Binding a DUF5615 protein with an antibody Fv

This site mixes acidic side chains, an arginine and hydrophobic groups. A binder has to cover the greasy parts while compensating any charge it takes out of water.

The target is a DUF5615 domain-containing protein from the Microgenomates group: MSLSTQRSKFLLDENVRVELANFLKSKNFDIKLAPKSVSDSTLALISKKEKRIFVTNDEDFVDCDRDTIFSLVWLRVPQNDAELLIKSFNKLLEEFSDFSGNFVVLEPNTWESSPLAE

The starting Fv is: VH: QVQLVQSGAEVKKPGSSVKVSCKSSGGSLNKYSISWVRQAPGQGLDWMGGIIPKRGKTAYAQKFQGRVTISADIFSNTAYMELNSLTSEDTAVYFCAREPYGPSNLDNIVWGQGTTVTVSS VL: QSALTQPPAVSGTPGQRVTISCSGSDSNIGRGSVNWYQQFPGTAPKLLIYSSDMRSSVVPDRFSGSKSGTSASLAISGLQSEDEAEYYCAARRIILNTWVFGGGTQLTVL

Backbone model:
């Protein structure tokens, strides 16, 4: 059996803080910025097809099912506090790695996960 | 200023039902989660259930499953809680509470004034 | 029985620091976040702490919250007579859209 050592790949929504993108790049993650002016369904398809964890502030994605999106991190962190966002996201990365097929809610200094609906 | 205004006090007989309303001023309910919490005289807070109106998602505490129905009308910006098969143990103050569902203003949790329901023969 | 355990009562004198504990399980505090509420008789609860350690914007900085494992704590420093109230912890599971409340703690200021 071959061992998988793939690092997580991310798709960052248009309005996600650039500081988070830079932080993830500094940790050697594969980061893709969401194309401008594309539909929510297109973003979900990119996530699914390219096996990228979609990171967004937008609550409209929380009902996506496992067949629609690869993985979701829903940011519920004050949008004007990049330092808190990075601290909270770093805590998530240190404590959780099972993103595939899962939905994560990130809040200040804490996170919660659940399987995406089927 | 955002307020949750609940319907008035009710006196009910055992075996009947009650439906309490909770009207939100300021902002669409589509941006919030609504919970119903009751408090019997001299007792603590007892979560009954909640709804995410945008998604139609409800959740109920096991204690109330099968007796409570929580709903929301986005058009009138009003949430409802209906409790059936009332007994004297259902005598309590019933609160609604509104919590942001999206990422903004996470501390903007608003409680209604409470609705006293008295169940007596 | 409440799924979250709080002491029924705590007391202190003005200026003292007091703490109120809240013990739960992996399925509530462990996987979720904790809010703290203050309630005066005859009124609706008031949010003090959200997301386990974040203070609500109108709440004095002498109130603080923390979470470790399956337990949470509310600390009140510089205790004042107006702090006499009932205090509730509540565990929030955002994804499940559920709350669980503790049994409440009556704080008496002597």

All structures here are models, and every effect on binding is a prediction drawn from them. Numbering runs sequentially along each chain. Binder residues are labeled heavy or light, and unlabeled residues are the target's. Each step modifies the working design, and only improvements are carried forward.

We begin with light S33I and I95P. Light S33 grazes E107 and T110, while light I95 packs against F103, V105 and E112 through S114, with a backbone hydrogen bond to E112. According to the prediction, the pair makes the binder much worse at holding the target. The new isoleucine packs on E107 and T110, but the proline makes no lasting contact. That loss is the likely cause, though the swaps are not separated.

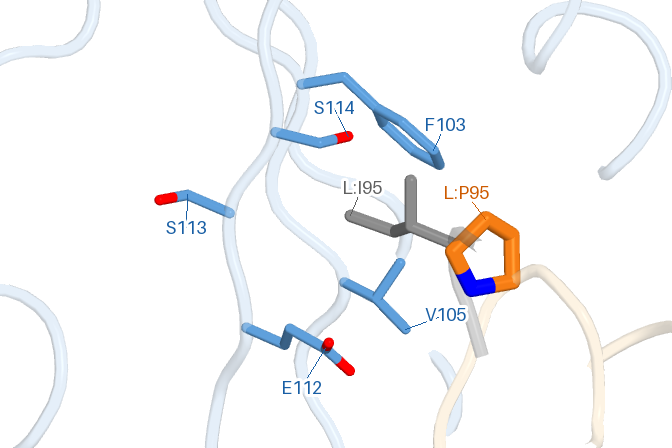
Light I95P near F103, V105 and E112, with the old side chain gray, the new one orange and target residues blue. Here and below, any dashes link polar atoms that lie close in one sampled model; the text counts only contacts that most of the models share.

Next come heavy E99Y and light D53Y, whose original residues brush R76 and N109, respectively. The variant is predicted to perform like the working design. The heavy tyrosine skims R76 and E107, and the light one packs on N109, apparently for no net benefit.

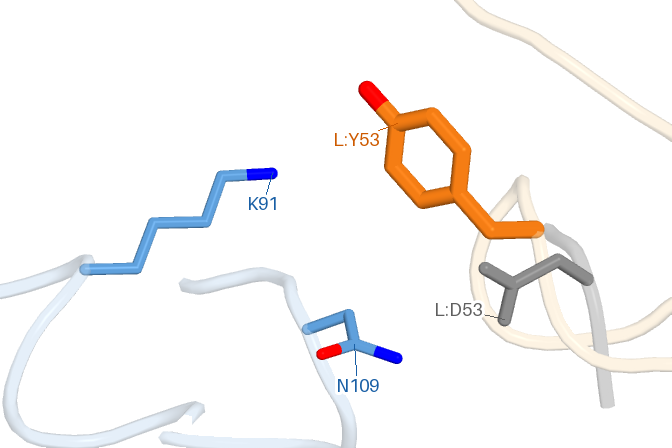
Light D53Y near K91 and N109.

Step 3 pairs heavy Y101F with light S52N. The tyrosine packs on E59, V62 and W74 and hydrogen-bonds to R76 through the backbone, while the serine has no steady partner. The pair is predicted to leave a better binder, which becomes the working design. Phenylalanine keeps those contacts, suggesting the hydroxyl is dispensable, and asparagine just reaches T110. Either swap could supply the gain.

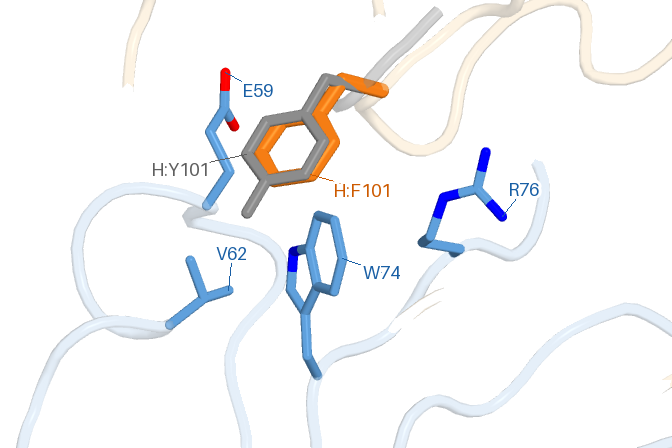
Heavy Y101F among E59, V62, W74 and R76.

Light I95W replaces the isoleucine lying across F103, V105 and E112 through S114. In the model, it makes the binder worse at holding the target. Tryptophan packs on V62 and F103 but gives up the other contacts, including the backbone bond. It is probably too bulky to sit where isoleucine does.

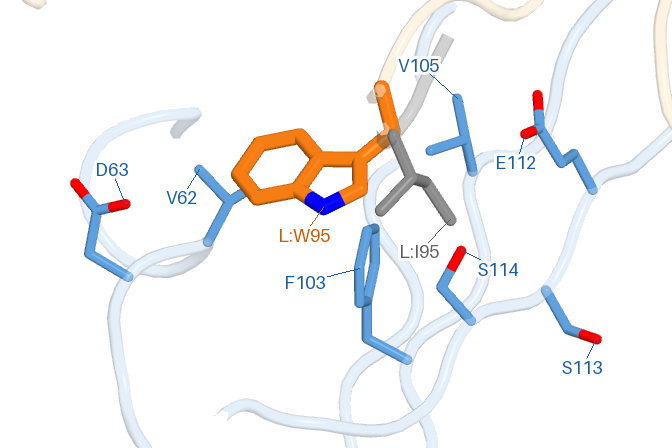
Light I95W near V62, F103, V105 and E112.

Light I95N puts a polar side chain on that same patch. The variant is predicted to underperform the working design. Asparagine touches F103 and E112 and hydrogen-bonds to S114, but loses V105 and the backbone bond. The patch seems to need both hydrophobicity and fit.

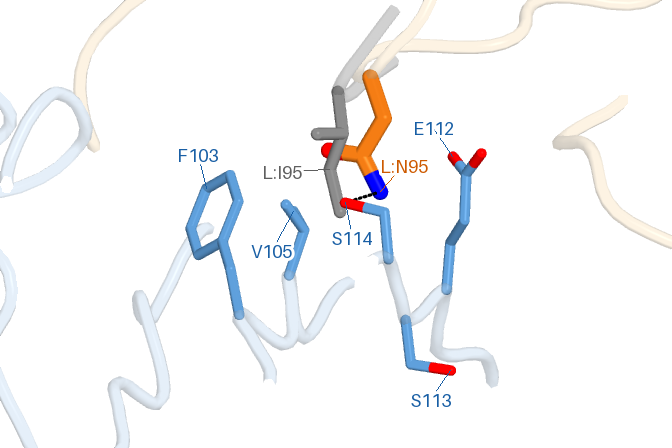
Light I95N near F103, V105, E112 and S114.

Step 6 combines heavy P100N and P103E. The first proline makes a backbone hydrogen bond to R76, and the second packs against it. Predicted binding is about unchanged. Asparagine keeps the bond, which needs no particular side chain. Glutamate only grazes R76, but heavy S104 now engages R76 and V77, perhaps compensating.

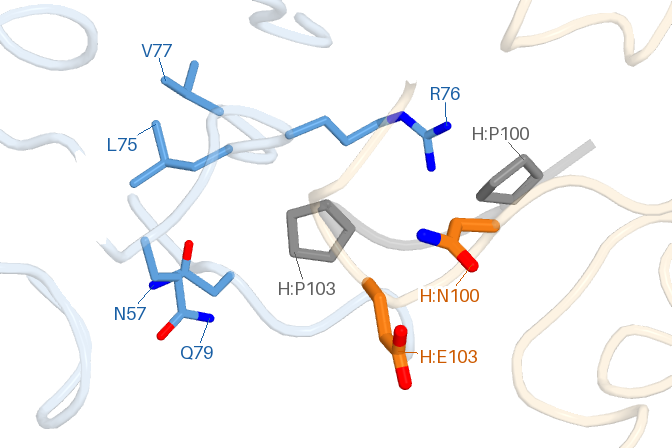
Heavy P100N and P103E near R76 and V77.

Now take heavy R55N with P100R. The arginine packs on V62 and D63 and forms a salt bridge with D63, and the proline has its backbone bond to R76. Modeling says the pair weakens the binder's hold. The backbone bond survives, but asparagine offers D63 only a hydrogen bond. The lost charge pair plausibly matters, though the new arginine may contribute.

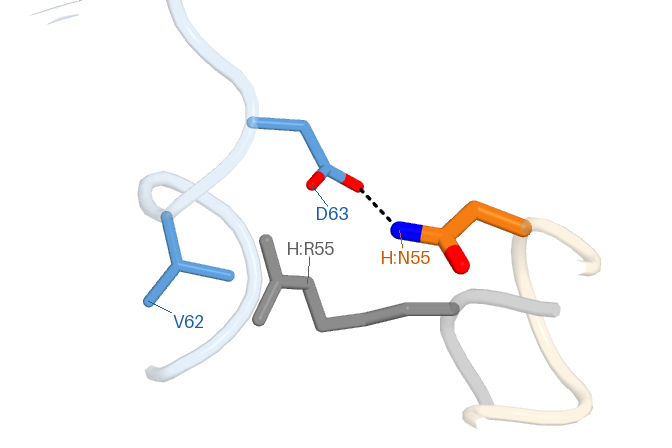
Heavy R55N beside V62 and D63.

Light G32D changes a glycine with no steady target contact. The variant is predicted to fall far below the working design. Aspartate makes no steady contact either, so contacts do not explain this. Repulsion from E112 or strain in the loop is possible.

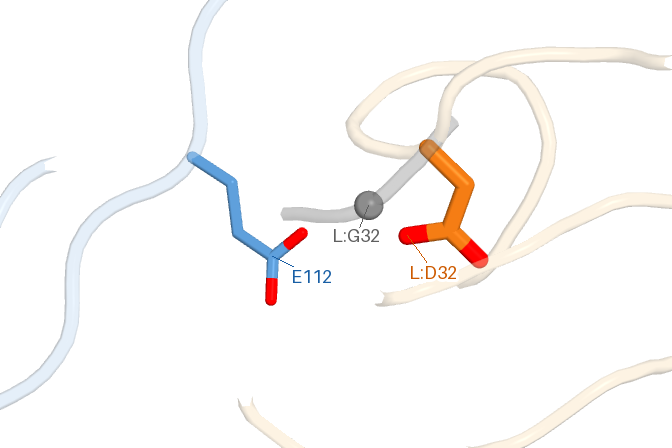
Light G32D with E112.

Step 9 is light R92L with R93N. Light R92 forms a salt bridge with E107 while lying near the like-charged R76, and light R93 packs and pairs with E112. The prediction is a far poorer binder. The model cannot place it reliably, so its contacts are unknown. Removing two positive charges from an acidic surface is a reasonable explanation.

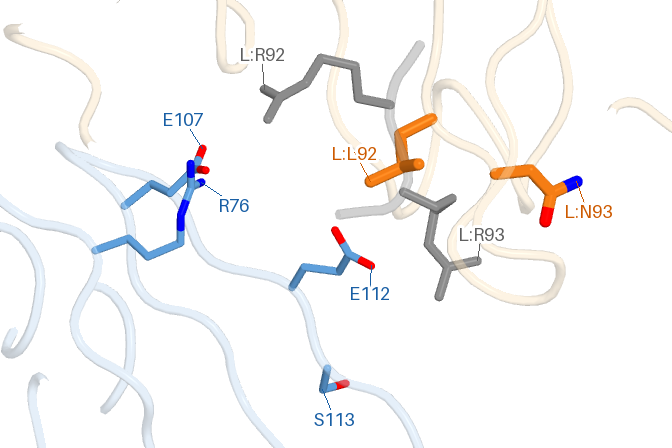
Light R92L and R93N overlaid on the earlier design's pose, near R76, E107 and E112.

Consider heavy F101W with light M54E. The phenylalanine rests on E59, V62 and W74, and the methionine on P108. Together the swaps are predicted to loosen the binder's hold. Tryptophan loses V62, and glutamate trades P108 for a hydrogen bond to N109. Either loss of nonpolar packing could be responsible.

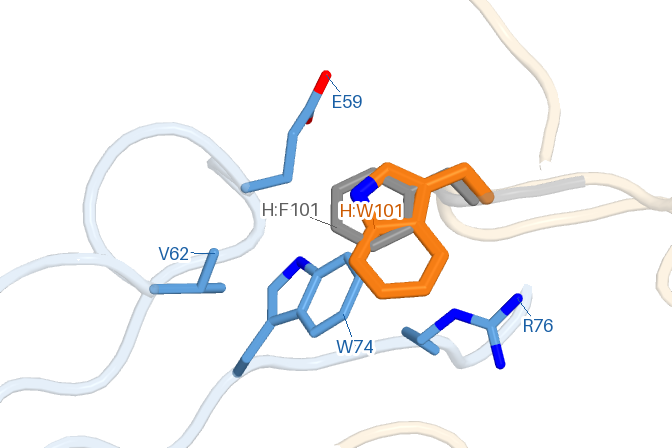
Heavy F101W among E59, V62, W74 and R76.

Heavy P103Y and light R92W replace the proline against R76 and the arginine paired with E107. The variant is expected to do far worse than the working design. Tyrosine reaches N57 and Q79, and tryptophan packs on R76, but E107 loses both the salt bridge and a hydrogen bond from light S51. As in step 9, removing light R92 is a suspect, though never tested alone.

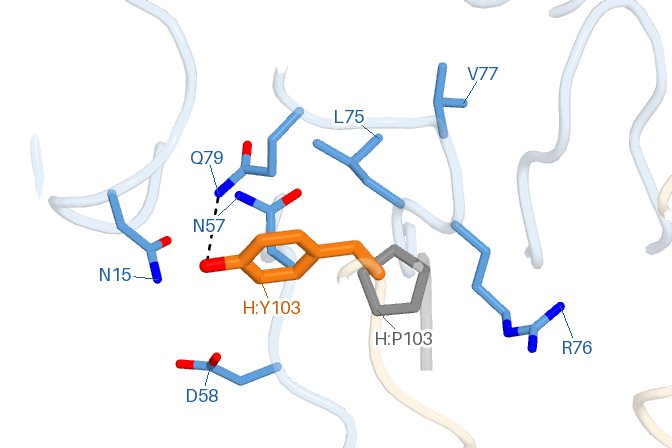
Heavy P103Y near N57, R76 and Q79.

Heavy P103L changes that proline on R76 by itself. The predicted result is a better binder, and the swap joins the working design. Leucine only brushes R76, while heavy S104 settles on R76 and V77, heavy L106 gains E107, and heavy F101 loses V62. The loop may seat better, but similar heavy S104 contacts accompany no gain in step 6, so they are not a full explanation.

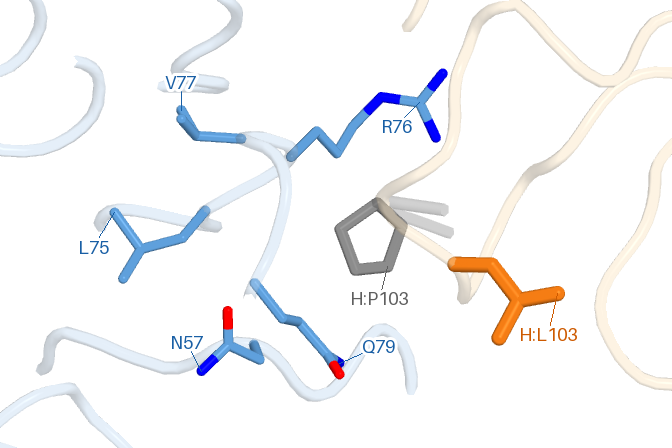
Heavy P103L near N57, R76 and V77.

Heavy K31T replaces a lysine that packs on E59 and forms a salt bridge with it. According to the prediction, the binder holds the target less well. Threonine makes no lasting contact, and heavy S104 slips off R76 and V77. A short, neutral side chain presumably cannot replace lysine's reach and charge.

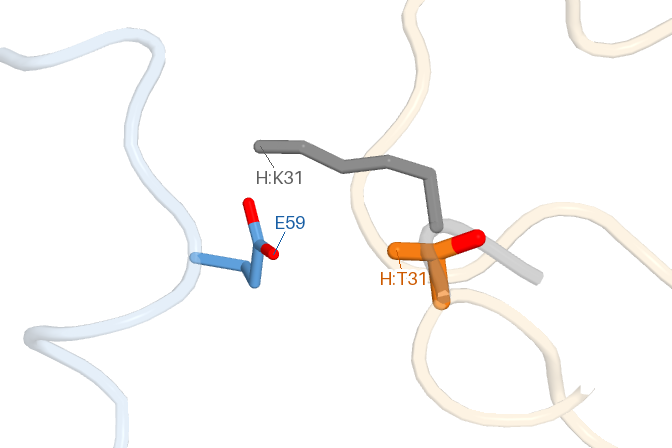
Heavy K31T beside E59.

Heavy N105P alters a residue with no steady target contact. The variant is predicted to underperform the working design. Proline finds no partner either. New packing appears on N57, L84 and P108, but heavy S104 and light I94 leave R76, suggesting that the constrained backbone shifts the loop unfavorably.

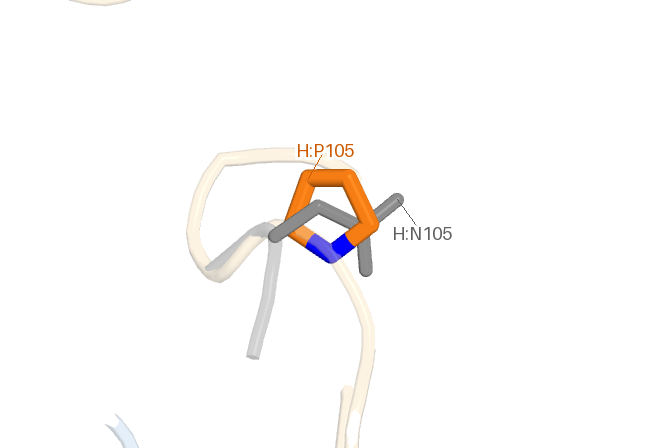
Heavy N105P, with no target residue close enough to draw.

Step 15 pairs light D53S with W99E. The aspartate grazes N109, and the tryptophan has no steady partner. The pair is predicted to leave a better binder and is carried forward. Serine still grazes N109, glutamate makes no lasting contact, and light I94 loses V105. These contacts do not account for the gain.

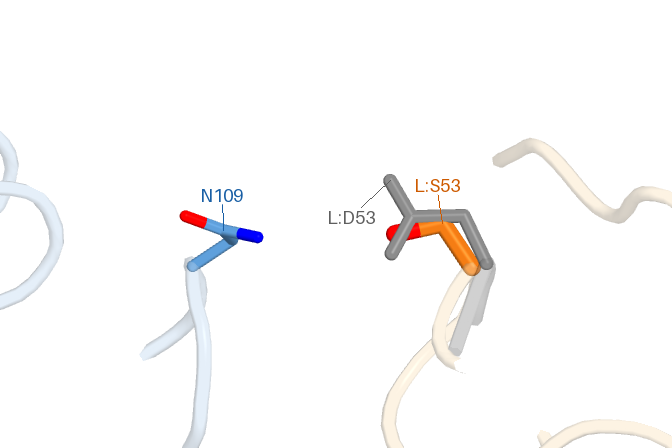
Light D53S beside N109.

The best design carries heavy Y101F and P103L with light S52N, D53S and W99E. It has a confidently modeled interface and is predicted to bind far better than the start: VH: QVQLVQSGAEVKKPGSSVKVSCKSSGGSLNKYSISWVRQAPGQGLDWMGGIIPKRGKTAYAQKFQGRVTISADIFSNTAYMELNSLTSEDTAVYFCAREPFGLSNLDNIVWGQGTTVTVSS VL: QSALTQPPAVSGTPGQRVTISCSGSDSNIGRGSVNWYQQFPGTAPKLLIYSNSMRSSVVPDRFSGSKSGTSASLAISGLQSEDEAEYYCAARRIILNTEVFGGGTQLTVL

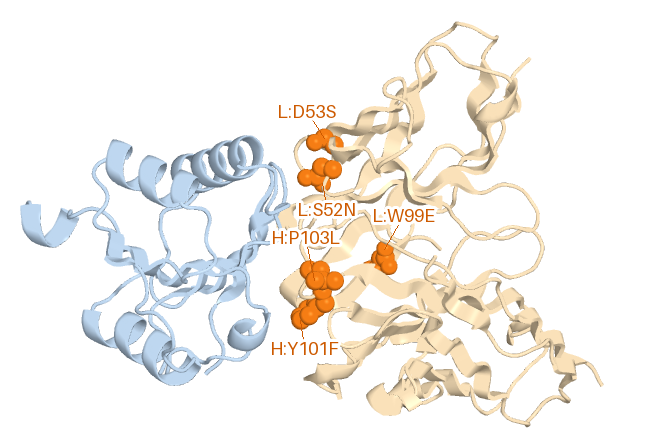
The final complex, with the target pale blue, the binder pale orange and side chains changed from the start as orange spheres.

The predictions favor positive side chains facing the target's acids: heavy K31 and K54 at E59 and D60, heavy R55 at D63, and light R92 and R93 toward E107 and E112. They favor fitted hydrophobic groups, with isoleucine at light 95 over F103 and V105, phenylalanine at heavy 101 against W74, and methionine at light 54 on P108, although the evidence for the last two comes from paired swaps. Around R76, they favor leucine at heavy 103 and a loop that keeps the backbone bond from heavy 100 and the packing of heavy S104 and L106. They argue against removing the salt bridges, making light 95 bulky or polar, and placing aspartate at light 32 or proline at heavy 105, even though neither position steadily touches the target.